# Mutating a nanobody against a DUF4351 domain-containing protein

The target is a DUF4351 domain-containing protein from Nostocaceae, possibly a single domain of it.

Target sequence: MKEEGREQGQIGEAINLTIRLLTRKFGDIGEEKRSLICGLLLSVVQDLSEALLDFNNVHDLQVWLNNVKS

Starting nanobody, numbered sequentially like the target: QVQLQESGGGLVQAGGSLRLSCAASGSPVSRHYVGWYRQAPGKEREFVATILRRGTTIYADSVKGRFTISRDNAKNTVYLQMNSLKPEDTAVYYCAVLRTGPVSDVDNVAYWGQGTQVTVSS

All structures and outcomes here are model predictions, and none has been checked by experiment.

## R54E

The starting binder has no reliably predicted pose, so its R54, in CDR2, has no assignable contacts. Probably, R54E leaves the binder holding the target less tightly. The pose remains uncertain, so contacts cannot explain the loss, and the starting sequence stays the working design.

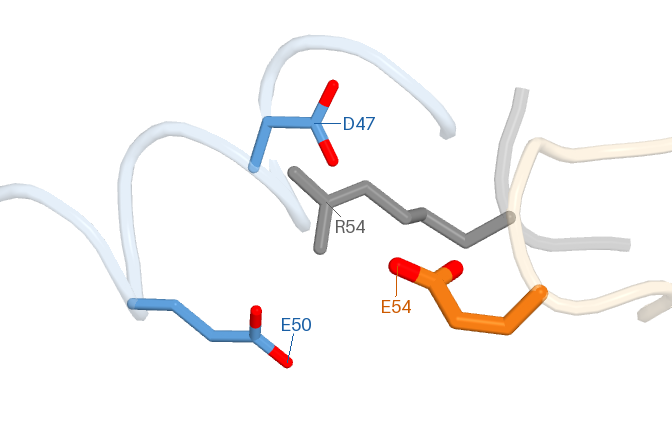
R54E near target D47 and E50, with the old binder overlaid on the new pose, the old side chain gray, the new one orange and target residues blue. Each close-up shows one of several predicted models, with close polar atoms joined by dashes; only those that persist from model to model count as bonds in the text.

## L52A

Binder L52, also in CDR2, likewise has no known partner. In this model, L52A appears to leave the binder no better or worse at binding. With the complex still unsettled, this says little about the leucine's value, and the mutation is set aside.

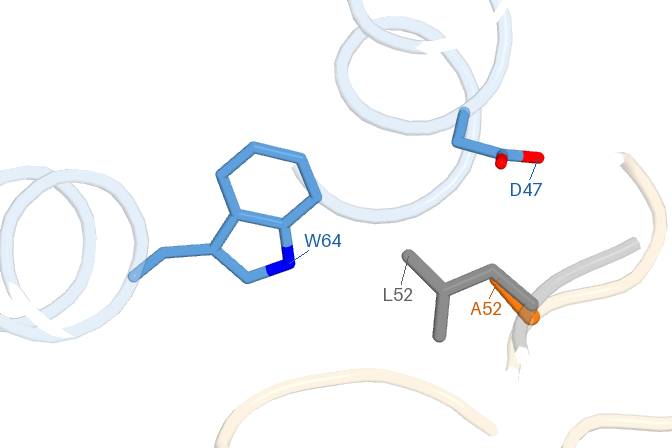
L52A with target D47 and W64.

## G101R

Binder G101 lies in CDR3, its contacts undefined. The G101R mutation is predicted to leave affinity about where it was. The long cationic side chain brings no dependable pose and is not kept.

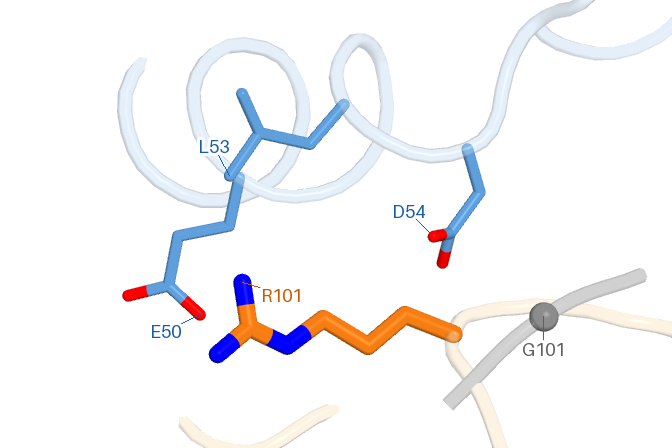
G101R with target E50, L53 and D54, the old binder overlaid on the new pose.

## S104R

Binder S104, further along CDR3, has no established contacts either. Introducing S104R keeps the predicted affinity roughly level. Added positive charge again fails to settle the complex, and the serine stays.

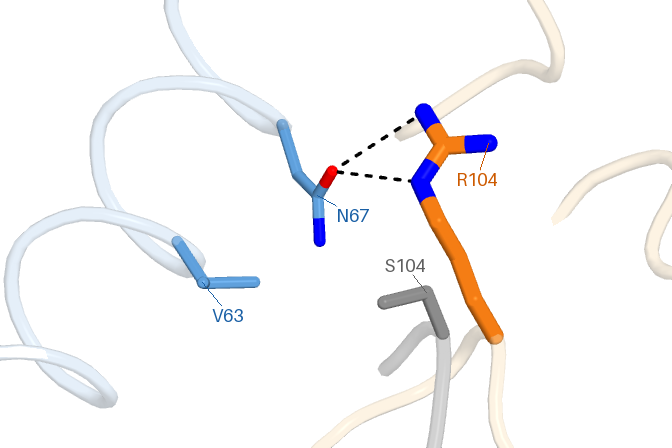
S104R with target V63 and N67.

## I58F

Binder I58 is an aliphatic CDR2 residue with no identifiable partner. I58F is likely an improvement. A credible pose emerges, with F58 resting against target W64, N67 and V68. A broad aromatic ring plausibly covers the tryptophan and valine better than a branched chain can. This candidate becomes the working design.

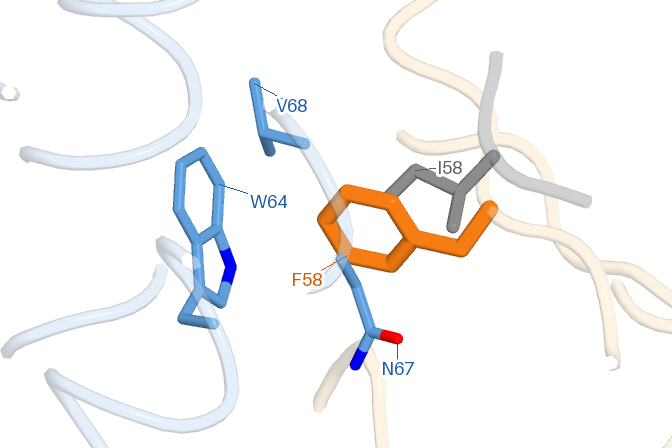
I58F with target W64, N67 and V68.

## G55P

In the working design, binder G55 of CDR2 only grazes target D47. For G55P, the predicted call is much worse. The pose becomes unreliable. Proline restricts the backbone and lacks an amide hydrogen, either of which could spoil the loop's fit around the aspartate. Glycine is retained.

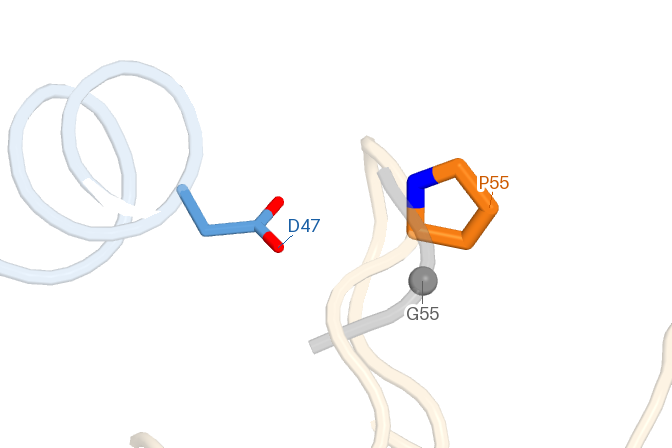
G55P with target D47.

## R53N

Binder R53, in CDR2, forms a salt bridge with target E50. R53N probably leaves the binder gripping the target less tightly. The model no longer places the binder with confidence. Asparagine is short and neutral, so losing the ion pair is a reasonable explanation, and arginine stays.

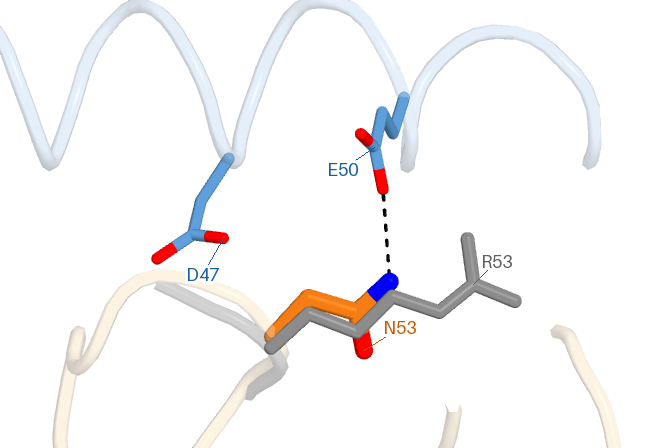
R53N with target D47 and E50.

## R54P

Binder R54 now lies against target S43, Q46 and D47, hydrogen-bonds to D47 through its backbone and forms a salt bridge with E50. In this model, R54P appears to leave the binder far worse at binding. No trustworthy pose survives. Proline removes both the long side chain and the backbone hydrogen donor, and their costs cannot be separated here. The candidate is dropped.

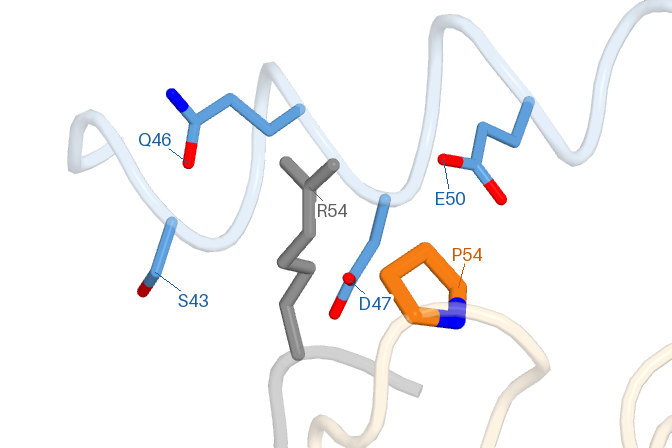
R54P with target S43, Q46, D47 and E50.

## R54Y

The same binder arginine, spanning target S43, Q46, D47 and E50, is replaced by tyrosine. The R54Y mutation boosts predicted affinity. Y54 gives up the salt bridge but packs against all four residues and keeps the backbone bond to D47. Binder R53 and G55 gain backbone bonds to D47 too, and R53 settles against E50, while binder P102 loses contact with target W64.

Positive charge is evidently dispensable here. The position seems to favor a broad side chain on a backbone that can donate a hydrogen bond, whereas glutamate may have been repelled by the target's acids. R54Y joins I58F in the working design.

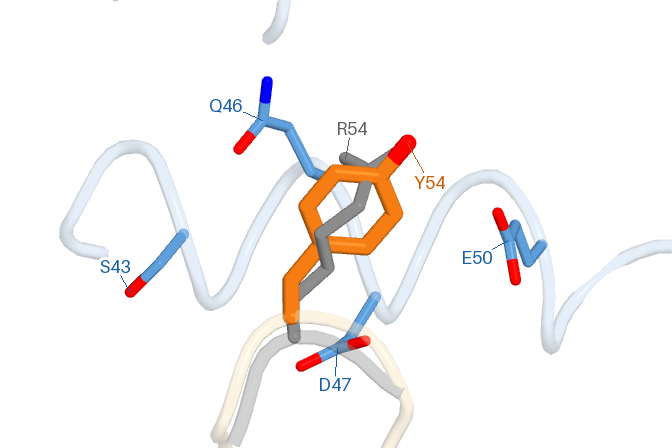
R54Y with target S43, Q46, D47 and E50.

## F58G

Binder F58 covers target W64, N67 and V68. Introducing F58G lowers the predicted affinity. Glycine merely brushes N67 and V68. Elsewhere, binder Y33 gains a hydrogen bond to target E50, binder T56 meets target V68, and binder Y59 bonds backbone to backbone with target N67. These gains apparently cannot replace the ring's packing, so F58 stays.

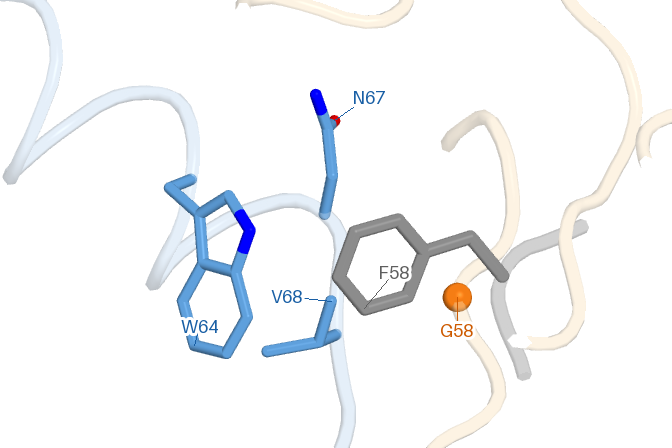
F58G with target W64, N67 and V68.

## G55A

Binder G55 now makes a backbone hydrogen bond to target D47. G55A is likely a wash. Alanine preserves that bond, and binder Y33 picks up one to target E50. Set beside proline, this suggests that an available backbone amide matters more than glycine itself. The working design keeps G55.

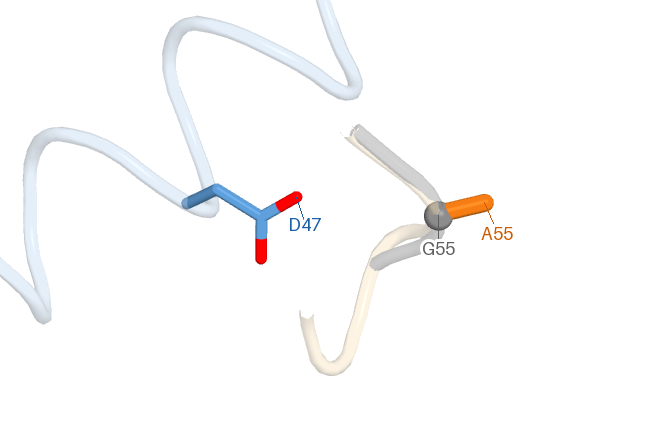
G55A with target D47.

## F58D

Aspartate replaces the binder ring that sits on target W64, N67 and V68. The computed verdict on F58D is much worse. The binder loses its well-defined placement. A carboxylate is costly to strip of water against a largely nonpolar patch, which may be why it fares worse than having no side chain. The mutation is discarded.

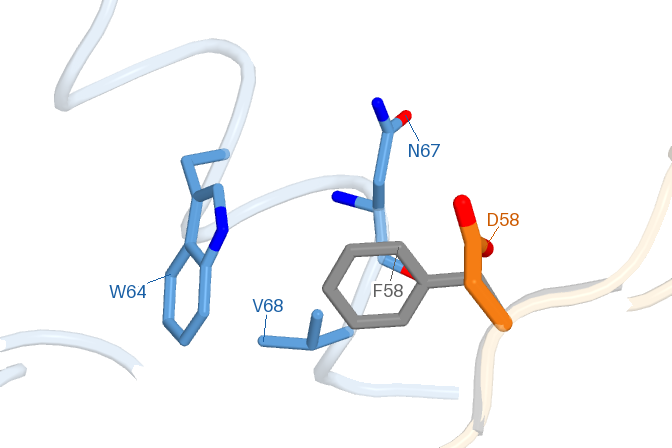
F58D with target W64, N67 and V68.

## L52T

Binder L52 packs against target D47 and W64 in the working design. Probably, L52T leaves the binder attached far less tightly. The predicted pose is no longer dependable. Threonine is shorter, more polar and branched near the backbone, so it may fill this space poorly. Leucine remains.

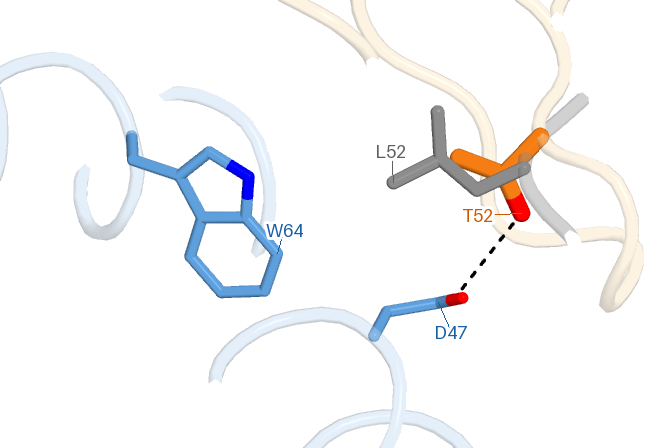
L52T with target D47 and W64.

## F58Y

This candidate adds a hydroxyl to binder F58, the ring contacting target W64, N67 and V68. In this model, F58Y appears to make the binder worse at binding. Y58 touches and hydrogen-bonds to N67 but no longer packs on W64 or V68. The polar contact seems a poor exchange for nonpolar burial, and phenylalanine is kept.

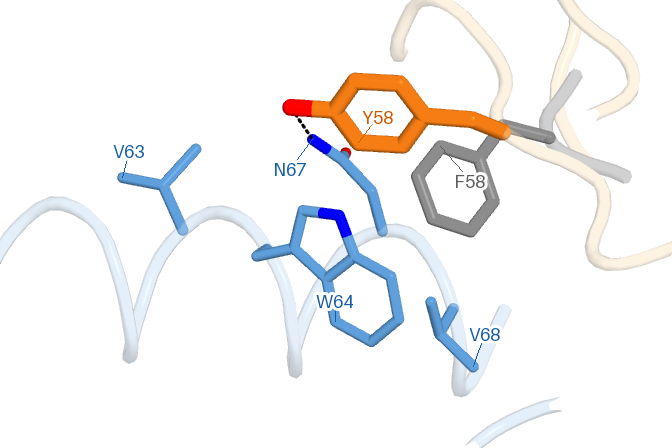
F58Y with target V63, W64, N67 and V68.

## L52E

Glutamate takes the place of binder L52, which touches target D47 and W64. The L52E mutation compromises predicted affinity. E52 still meets D47 but loses W64, and binder framework residue K64 loses contact with target S70. Binder Y33 gains a hydrogen bond to target E50, and binder P102 reaches target D54. Even so, putting one acid beside another while giving up nonpolar contact is probably unfavorable, and L52 stays.

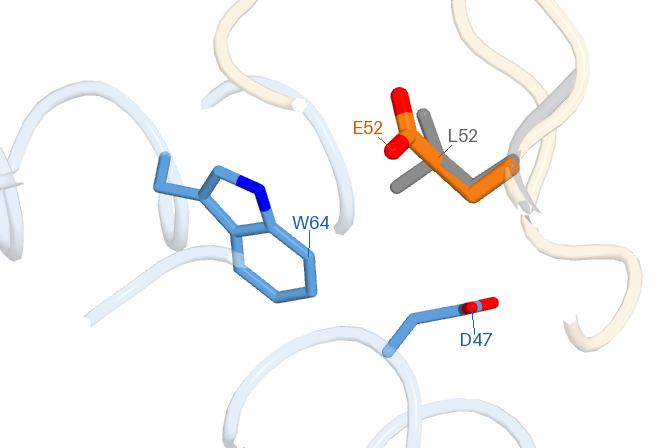
L52E with target D47 and W64.

## P102A

Binder P102, in CDR3, has no consistent contact with the target. Introducing P102A raises the predicted affinity greatly. A102 nestles against target A51, D54 and F55. Binder G101 gains a backbone hydrogen bond to target W64, and binder Y33 bonds to target E50.

Removing proline's ring plausibly lets CDR3 settle onto the surface, where a methyl group suits the nonpolar A51 and F55. The working design now carries R54Y+I58F+P102A.

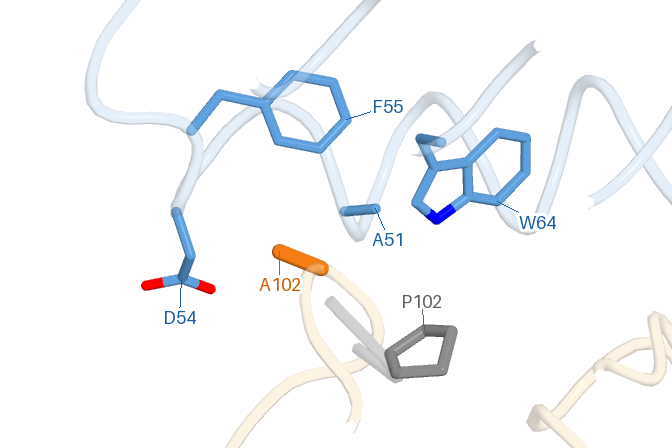
P102A with target A51, D54, F55 and W64, the old binder overlaid on the new pose.

## T56I

Binder T56, in CDR2, packs against target D47 and hydrogen-bonds to it through both backbone and side chain. T56I is likely a major setback. Isoleucine keeps the backbone bond and spreads over target S43, V44 and D47, but it has no hydroxyl. Wider packing apparently cannot pay for depriving a covered carboxylate of a partner. Threonine is retained.

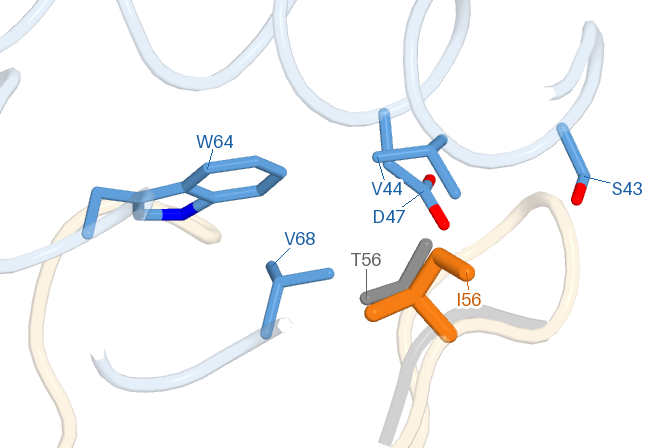
T56I with target S43, V44, D47, W64 and V68.

## L52N

Binder L52 at this stage packs only against target D47. For L52N, the modelled call is much worse. The complex becomes uncertain again. Asparagine is near leucine in size, so this result, together with threonine and glutamate, points to a preference for nonpolar character. Alanine was neutral, but only in a binder without a settled pose. The working design is unchanged.

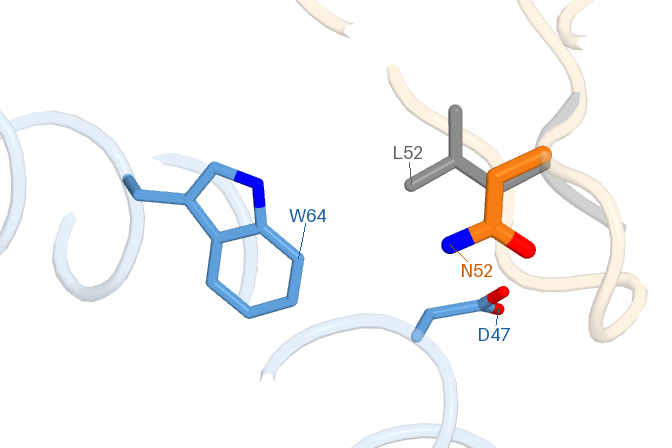
L52N with target D47 and W64, the variant overlaid on the earlier design's pose.

## Y33N

Binder Y33, in CDR1, hydrogen-bonds to target E50. Y33N probably leaves the binder holding the target less tightly. N33 makes no lasting contact, presumably because it is too short. Binder R53 also loses its packing on target E50, binder T100 its contact with target D54, and binder G101 its bond to target W64. The tyrosine may therefore brace the neighboring loops, and it stays.

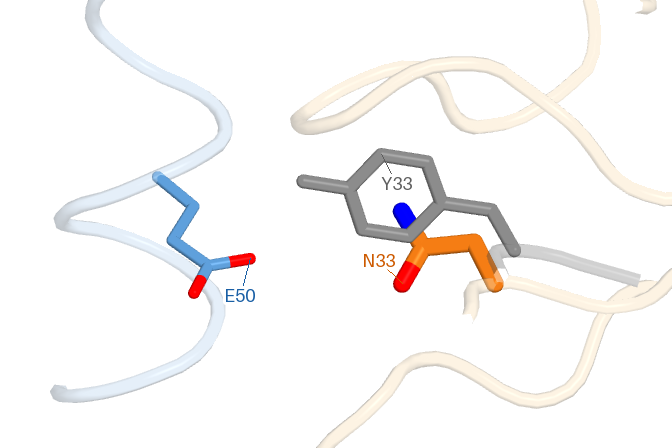
Y33N with target E50.

## The final design and what the target favors

The best design is R54Y+I58F+P102A, which has a confidently modelled interface and is predicted to bind far better than the starting nanobody.

Final sequence: QVQLQESGGGLVQAGGSLRLSCAASGSPVSRHYVGWYRQAPGKEREFVATILRYGTTFYADSVKGRFTISRDNAKNTVYLQMNSLKPEDTAVYYCAVLRTGAVSDVDNVAYWGQGTQVTVSS

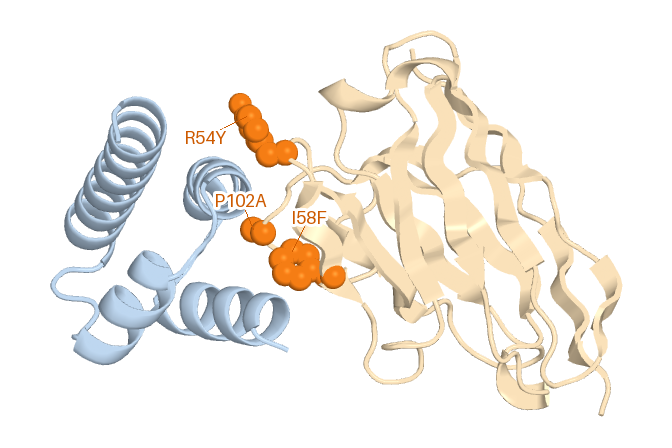
The whole final complex, with the target pale blue, the binder pale orange and side chains that differ from the start as orange spheres.

The predictions favor a binder that surrounds target D47 with hydrogen bonds, supplied by the backbone of CDR2 residues 53 to 56 and the hydroxyl of T56. Within that loop, they favor nonpolar leucine at 52, tyrosine at 54 to cover target S43, Q46 and D47, and glycine or alanine at 55. Target E50 is best served by the positive charge of binder R53 and the long reach of binder Y33.

The more nonpolar surfaces favor close packing: phenylalanine at binder 58 against target W64, N67 and V68, and alanine at binder 102 against target A51, D54 and F55. Binder T100, G101 and K64 add contacts with target D54, W64 and S70 respectively, though their individual worth is not established.

The predictions argue against proline at binder positions 54, 55 and 102, acids at 52, 54 and 58, and polar replacements for L52. They also disfavor shortening Y33 or R53 to asparagine, removing or hydroxylating the F58 ring, and trading the T56 hydroxyl for nonpolar bulk.